Researcher: The target is a TetR family transcriptional regulator from Thermaceae: MVTTTRDRILEEAAKLFTEKGYEATSVQDLAQALGLSKAALYHHFGSKEEILYEISLLALKGLVAAGEKALEVADPKEALRRFMEAHARYFEENYPFFVTMLQGIKSLSPENRLKTIALRDRHEENLRAILRRGVEQGVFREVDVALAGRAVLSMLNWMIRWFRPDGPMRAEEVARAYHDLILRGLERGSA

The starting nanobody is: EVKLVESGGGLVQPGGSLRLSCAASGFTSSIRVMGWYRQTPGKQRDLVADIKKHGRTKYGDSVKGRFTISRDNTKNTVYLQMNSLKPEDTAVYYCAAAVFTDTVDVYWGQGTQVTVSS

Computed backbone of the complex, before any changes:
């Protein structure tokens, strides 16, 4: 439910940044797309960079929240699946926000960039916790948890390069296929 | 009280080395990212290096290969080993720390001057 002018600005900005690129989109372009004056837009956000930051913050906080639910799942194999599916589903549902965030990271101010890094670190640490628990329980074989977590997130994050929201597969289905591939390498195969 | 205390700055000749330290105290939550930024007059703070809690690092292009960041999580201290210093490395160097609680907060140190001059 979109209920505020501020929320509407962020949604339209993310769409426009996705279509044109962050650097190529002016504050005037945003105002025009929204039917607002530049003054009205500046009333809500002090700069284009602030708009970029707020989009990034919403994307990352939501992603962290979605992934955290998987920590509640006792079975590490299922927890990993739930984490990957939640990440992919949230990415697809919020596609313009994620495109904007990932392409705009270098344009953030130093302070705002550090804040986004801290949120991404939390998301990665949640995945590591699932993997570590699986190793500790003997469900997963001994692996470099940091490297395995990086591999999983690299596969999911790269979807921004090839995944099409209007294509034949849901992002959740891709994540499930990725989970199957990765699980074959993680499972303790000894019998 | 949350504090970041930098040390190790100073005057050095081109080609020389310095080691910066930044000790964090008063934090009640895990520090997710620590790092170093630098600033010359009239410019924004530029990334020099950062390091995540689990050890992953990132470097600014102009310092890659010459500077090394490291972190001691038990002491909440970050270090910057600066080798092969050049006059263009002259700047105020700021320590930064980012924490995630209910919000995401960034803290900065007071800065330490590094001057590379003949």
């Amino acid at each position: 439910m979109v209920t505020t002018t501020r929320d509407r600005i962020l949604e339209e900005a993310a769409k426009l940044f996705t279509e044109k690129g962050y650097e190529a989109t002016s504050v005037q372009d945003l105002a025009q797309a929204l039917g607002l004056s530049k003054a009205a837009l500046y009333h809500h956000f002090g700069s284009k960079e602030e708009i970029l930051y707020e989009i990034s913050l919403l994307a990352l906080k939501g992603l962290v929240a979605a992934g955290e639910k998987a920590l509640e799942v006792a079975d590490p194999k299922e927890a990993l699946r739930r984490f990957m599916e939640a990440h992919a589903r949230y990415f697809e549902e919020n596609y313009p926000f994620f495109v904007t965030m990932l392409q705009g990271i270098k344009s953030l101010s130093p302070e705002n960039r550090l804040k986004t890094i801290a949120l991404r670190d939390r998301h990665e640490e949640n995945l590591r916790a699932i993997l570590r628990r699986g190793v500790e329980q003997g469900v997963f074989r001994e692996v470099d948890v940091a490297l395995a977590g990086r591999a999983v997130l690299s596969m999911l994050n790269w979807m921004i390069r090839w995944f099409r929201p209007d294509g034949p597969m849901r992002a959740e289905e891709v994540a499930r296929a990725y989970h199957d591939l990765i699980l074959r390498g993680l499972e303790r195969g000894s019998a | 009280e949350v504090k970041l205390v930098e040390s190790g700055g100073g005057l050095v000749q081109p080609g020389g080395s310095l080691r910066l330290s930044c000790a964090a105290s008063g934090f009640t939550s895990s520090i997710r990212v620590m790092g170093w930024y630098r600033q010359t007059p009239g410019k924004q703070r530029d990334l020099v290096a950062d390091i995540k809690k689990h050890g992953r690092t990132k470097y600014g292009d102009s310092v890659k290969g010459r500077f090394t960041i490291s972190r001691d999580n038990t002491k909440n201290t970050v270090y910057l080993q600066m080798n092969s210093l050049k006059p263009e490395d002259t700047a105020v160097y700021y320590c930064a720390a980012a924490v995630f609680t209910d919000t995401v907060d960034v803290y900065w140190g007071q800065g330490t001057q590094v001057t590379v001059s003949s």

Modeller: All structures and binding outcomes here come from predictions of the complex, not from measurements.

Researcher: Numbering sequentially along each chain, the first step makes two replacements in the binder's CDR2, K52T and R56I. What happens?

Modeller: Predicted affinity increases greatly, and this variant becomes the parent, the design that the next steps start from. K52 lies against target I117 and D121, while R56 forms a salt bridge with target E124 but sits near the positive R150. The smaller T52 and I56 only graze those residues. Binder V33 gains contact with target L114, binder K58 no longer sits near target R113, and binder H54 loses its hydrogen bond to target R128. Less repulsion between positive charges may explain the gain, but neither replacement can be credited alone.

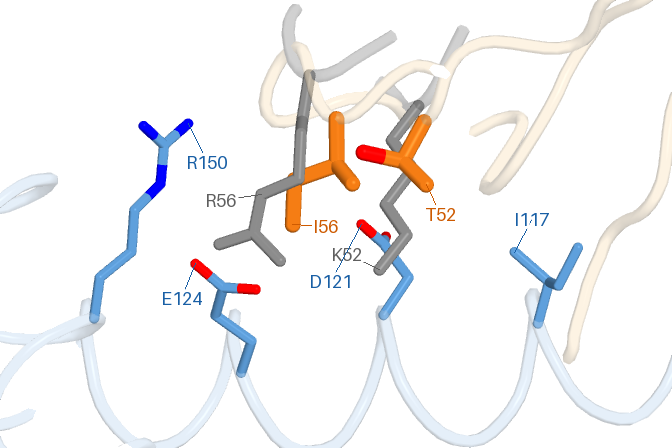
K52T and R56I, with old side chains in gray, new ones in orange, and target I117, D121, E124 and R150 in blue. The close-ups each come from a single predicted structure, whose polar contacts are dashed; the text follows the consensus of the predictions, so the two can differ.

Researcher: What does V104Y do in CDR3?

Modeller: Computed binding goes down sharply. In the parent, V104 rests against target K115. The tyrosine variant has no reliably predicted binding position, so contacts cannot explain the loss.

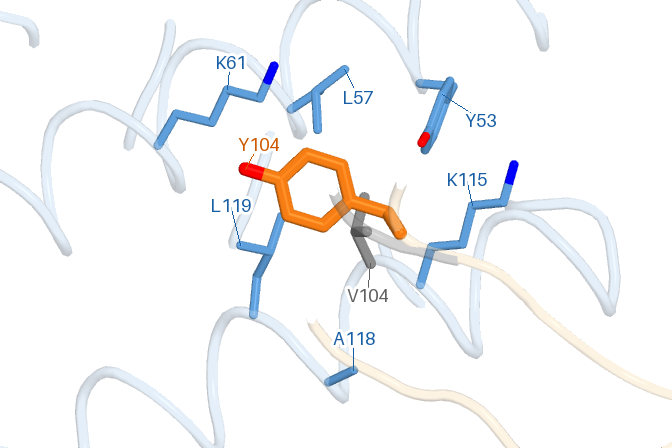
V104Y with target L57, K61, K115 and L119.

Researcher: And D50S together with G55R, in CDR2?

Modeller: The pair is expected to hurt badly. Binder D50 forms a salt bridge with target R113, whereas serine merely brushes target I117, and the hydrogen bond from binder Y37 to R113 also disappears. G55 is just within reach of target R150, and the arginine replacing it finds no lasting partner. Losing the hold on R113 is a plausible cause, though G55R may contribute.

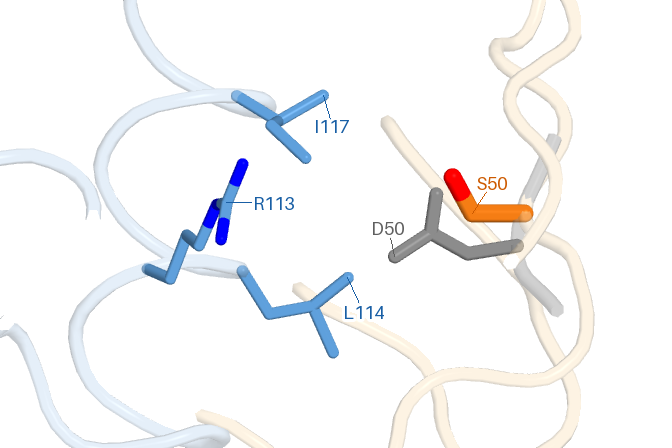
D50S with target R113, L114 and I117.

Researcher: How does A98S fare in CDR3?

Modeller: Predicted affinity decreases steeply. A98 sits against target L114, and with serine the complex is too uncertain to read. A hydroxyl may be costly to bury against a leucine, whose side chain offers no hydrogen bond.

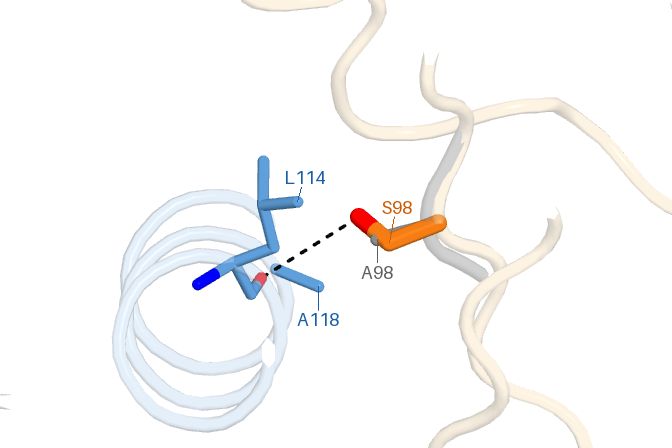
A98S beside target L114 and A118.

Researcher: What about R32Y and V33F in CDR1?

Modeller: Together they make computed binding go down a long way. Binder R32 makes salt bridges with target D121 and E125, and V33 fits against target L114 and I117. The variant has no dependable placement. Tyrosine gives up the charge and phenylalanine may crowd the target helix, but this step cannot separate those effects.

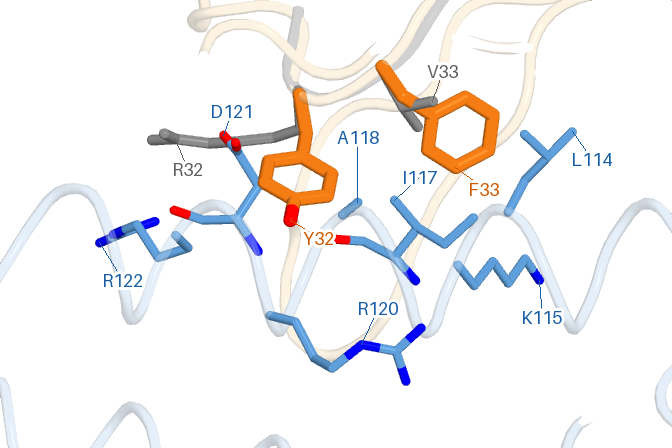
R32Y and V33F laid onto the parent's pose, with target L114, I117, A118, D121 and R122.

Researcher: Back in CDR3, what comes of V104W?

Modeller: A large decrease in predicted affinity. Valine's contact with target K115 gives way to an uncertain complex, as with tyrosine. This parent seems to accommodate a compact side chain here more easily than an aromatic one.

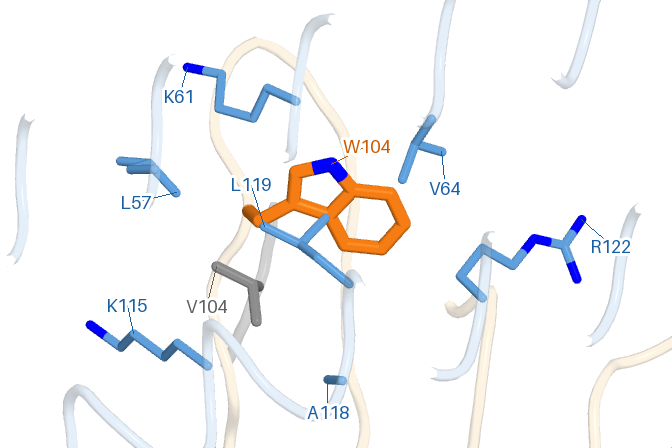
V104W with target L57, K61, K115 and L119.

Researcher: And D50Q on its own?

Modeller: It is expected to hurt severely. Glutamine is polar, but longer than aspartate and uncharged, so it cannot keep the salt bridge to target R113. No trustworthy arrangement emerges to show what it does instead. Both variants lacking D50 fare poorly, which suggests that this charge pair matters.

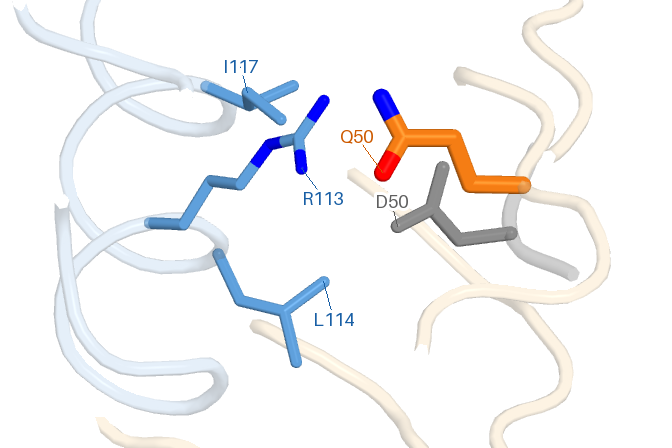
D50Q near target R113, L114 and I117.

Researcher: What follows from F100L in CDR3?

Modeller: Computed binding goes up, and L100 joins T52 and I56 in the parent. F100 touches target V64, L119 and R122, with a backbone hydrogen bond to R122. Leucine keeps only the packing against L119 and R122, while binder V33 gains contact with target A118. Perhaps the smaller hydrophobic side chain lets the neighbouring surface settle closer to the helix; the contacts at position 100 alone do not explain the gain.

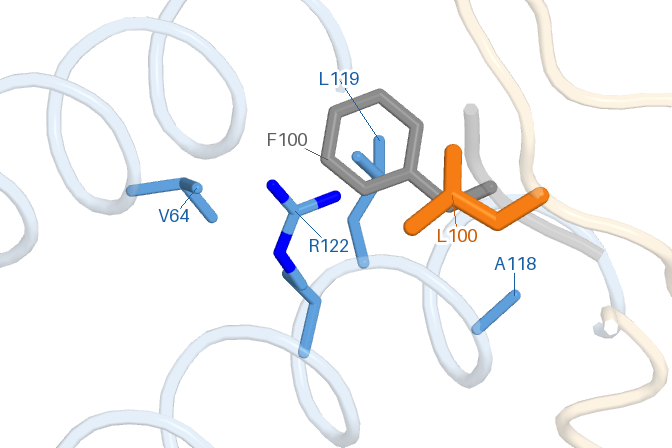
F100L with target V64, A118, L119 and R122.

Researcher: How does this parent respond to V33W?

Modeller: Its predicted affinity decreases markedly. Valine nestles among target L114, I117 and A118, and the tryptophan variant cannot be placed with confidence. That patch is hydrophobic, but probably leaves too little room for a double ring.

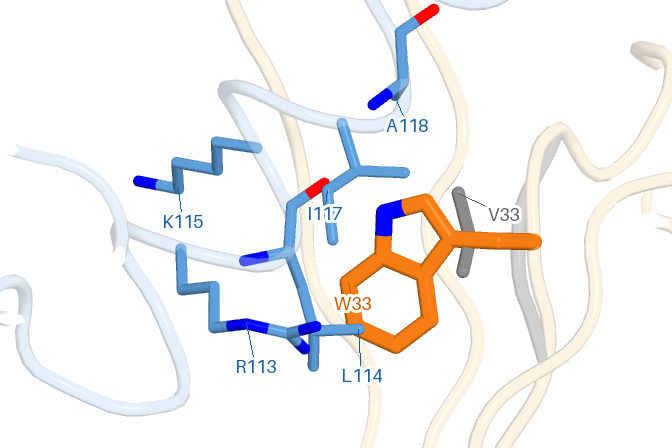
V33W laid onto the parent's pose, with target L114, I117 and A118.

Researcher: What is the effect of V106R in CDR3?

Modeller: Computed binding goes down heavily. V106 lies against target E111, L114 and K115, and the prediction offers no reliable contacts for arginine. Although it could in principle pair with E111, a long, positive side chain probably fits poorly beside the leucine and lysine.

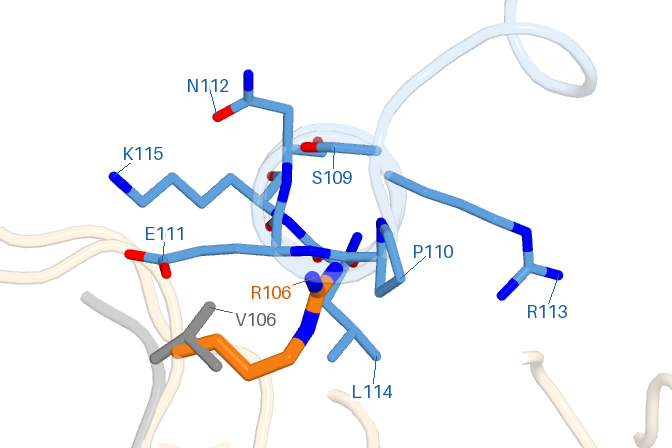
V106R laid onto the parent's pose, with target E111, L114 and K115.

Researcher: And I56Y in CDR2?

Modeller: Predicted affinity stays about level, so the parent keeps I56. Isoleucine by now rests on target R150. Tyrosine touches both R150 and E124 and hydrogen bonds to the latter. An added bond need not bring a net gain, possibly because both partners give up bonds to water to make it.

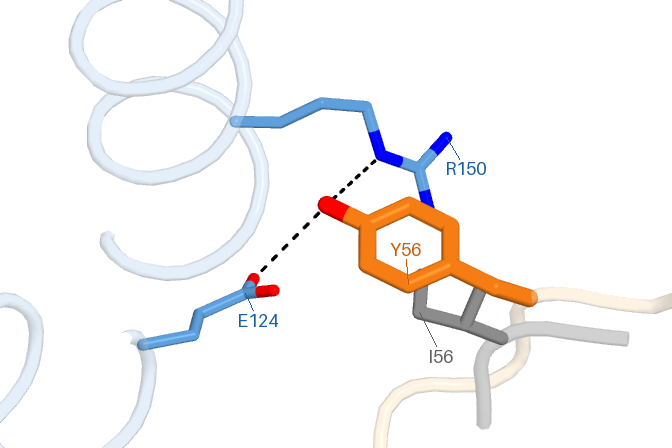
I56Y with target E124 and R150.

Researcher: What about K53R combined with I56R?

Modeller: Computed binding is essentially unchanged, and neither replacement is kept. Lysine and arginine at 53 both form a salt bridge with target E125. R56 trades isoleucine's packing on target R150 for a salt bridge with E124, at the price of a positive charge near R150, and binder H54 regains its hydrogen bond to target R128. These effects may roughly cancel.

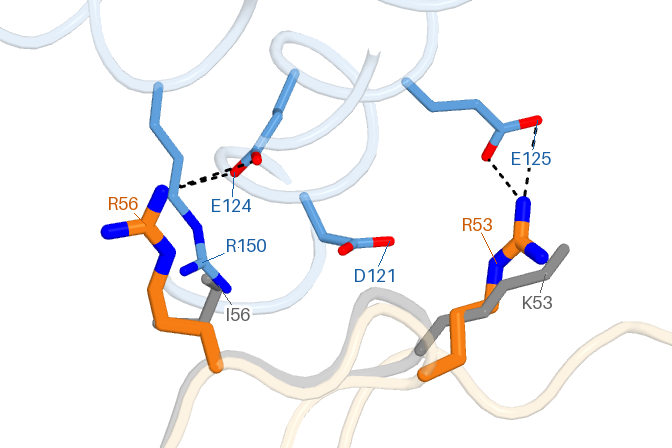
K53R and I56R with target D121, E124, E125 and R150.

Researcher: In the same loop, what does H54L do?

Modeller: It is expected to help, and L54 enters the parent. Histidine hydrogen bonds to target D121 and touches E125 and R128. Leucine lies across D121, E124, E125 and R128, with a backbone hydrogen bond to R128. Binder T52 now touches and hydrogen bonds to D121, while binder R32 bonds to D121's backbone and loses its packing against target R122. Charged side chains have nonpolar stems, and leucine plausibly covers these while its neighbours satisfy D121.

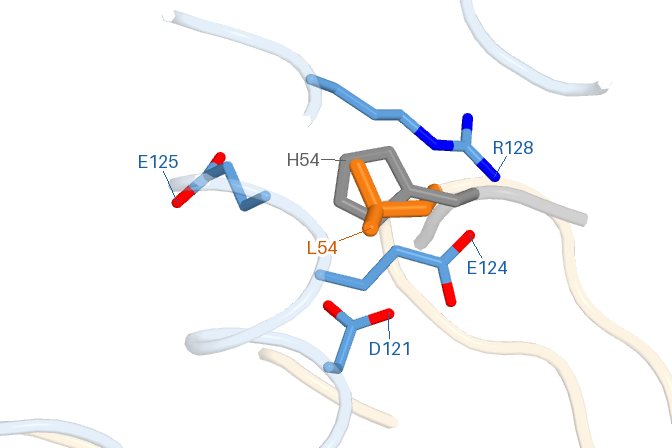
H54L with target D121, E124, E125 and R128.

Researcher: How does V33Y turn out?

Modeller: There is a steep decrease in predicted affinity. Valine's fit against target L114, I117 and A118 is replaced by no convincing binding arrangement. Every variant with an aromatic residue at 33 fares much worse than its parent, which points to a size limit.

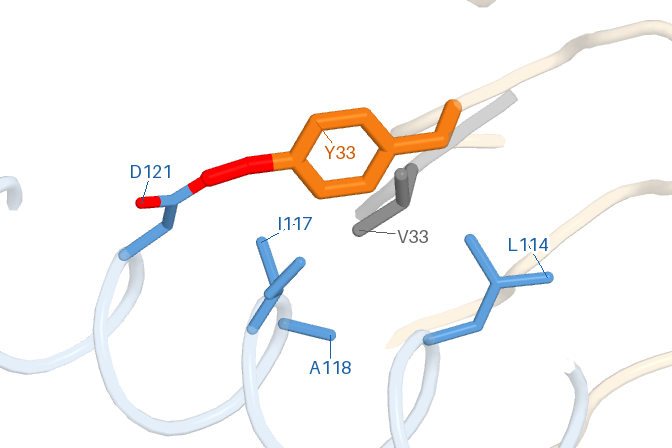
V33Y with target L114, I117, A118 and D121.

Researcher: And next door, R32N?

Modeller: Computed binding goes down, so R32 stays. Asparagine still lies against target A118 and D121 and hydrogen bonds to D121, and binder V104 gains contact with target L119. But the salt bridges to D121 and E125 are gone. They appear to be worth more than relief from the nearby positive charge of target R122.

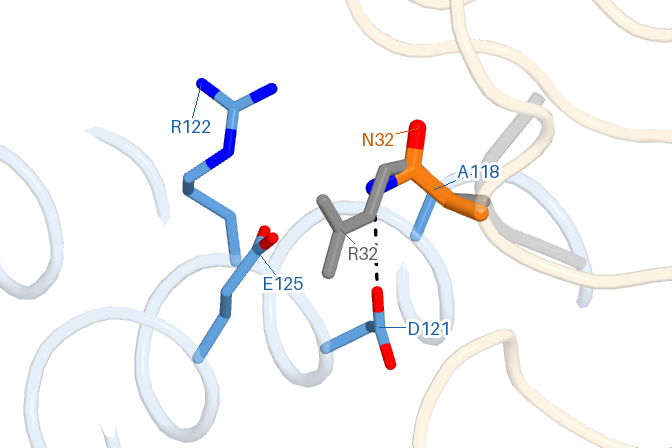
R32N with target A118, D121, R122 and E125.

Researcher: What does V104Y do now that the parent carries L100 and L54?

Modeller: Predicted affinity decreases, though less drastically than in the earlier step, and V104 stays. Valine touches only target K115, whereas tyrosine reaches L57, K61, K115 and L119 and adds a backbone hydrogen bond to K115. Binder L100 also gains target A118, and binder R32 is no longer close to target R122. These contacts look favorable and do not account for the loss.

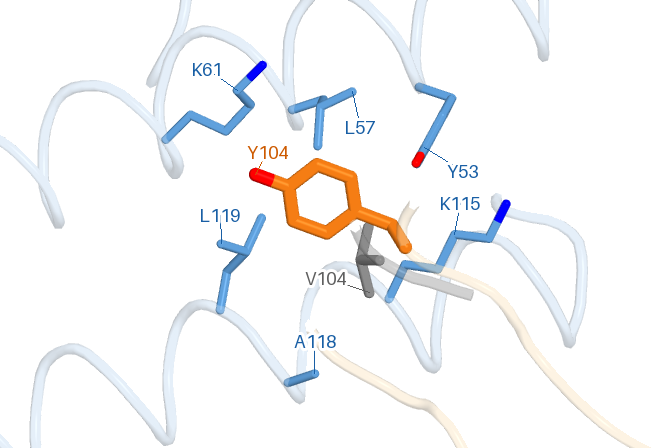
V104Y among target L57, K61, K115 and L119.

Researcher: Which design ranks highest overall?

Modeller: The one carrying K52T, H54L, R56I and F100L, with a confidently modelled interface and predicted affinity far above that of the start. Its sequence is: EVKLVESGGGLVQPGGSLRLSCAASGFTSSIRVMGWYRQTPGKQRDLVADITKLGITKYGDSVKGRFTISRDNTKNTVYLQMNSLKPEDTAVYYCAAAVLTDTVDVYWGQGTQVTVSS

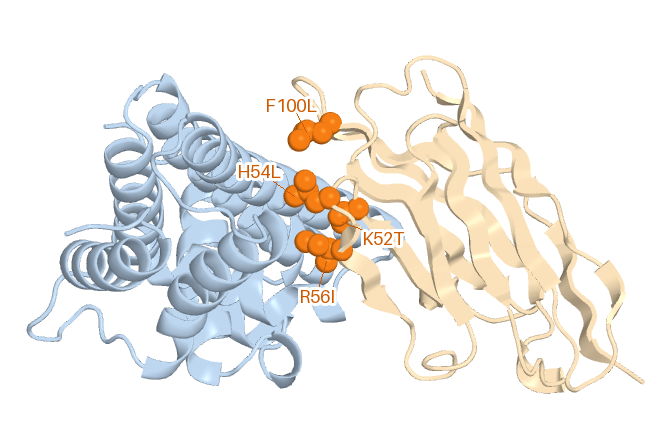
The whole final complex, with the target in pale blue, the binder in pale orange and the side chains that differ from the start as orange spheres.

Researcher: So what does this target want from a binder?

Modeller: The predictions favor compact hydrophobic side chains along the target's helical stretch from P110 to R128, with matching charges beside them. Binder V33, A98 and V106 gather around target L114, together with framework Y37 and W108, which no step varies. V104 meets target K115, and leucine is preferred to phenylalanine at binder position 100, against target L119 and R122.

For charge, they favor aspartate at binder position 50 opposite target R113, and arginine at 32 opposite target D121 and E125. Either lysine or arginine at 53 reaches E125. Leucine at 54 suits the stems of the target's charged residues, with a small, polar T52 bonding to D121, although threonine's benefit is seen only alongside R56I. Position 56 appears tolerant.

They disfavor aromatic residues at binder positions 33 and 104, serine at 98, arginine at 106, and removal of the charge at 32 or 50. Extra contacts alone are a poor guide: tyrosine adds them at both 56 and 104, and computed binding goes up in neither case.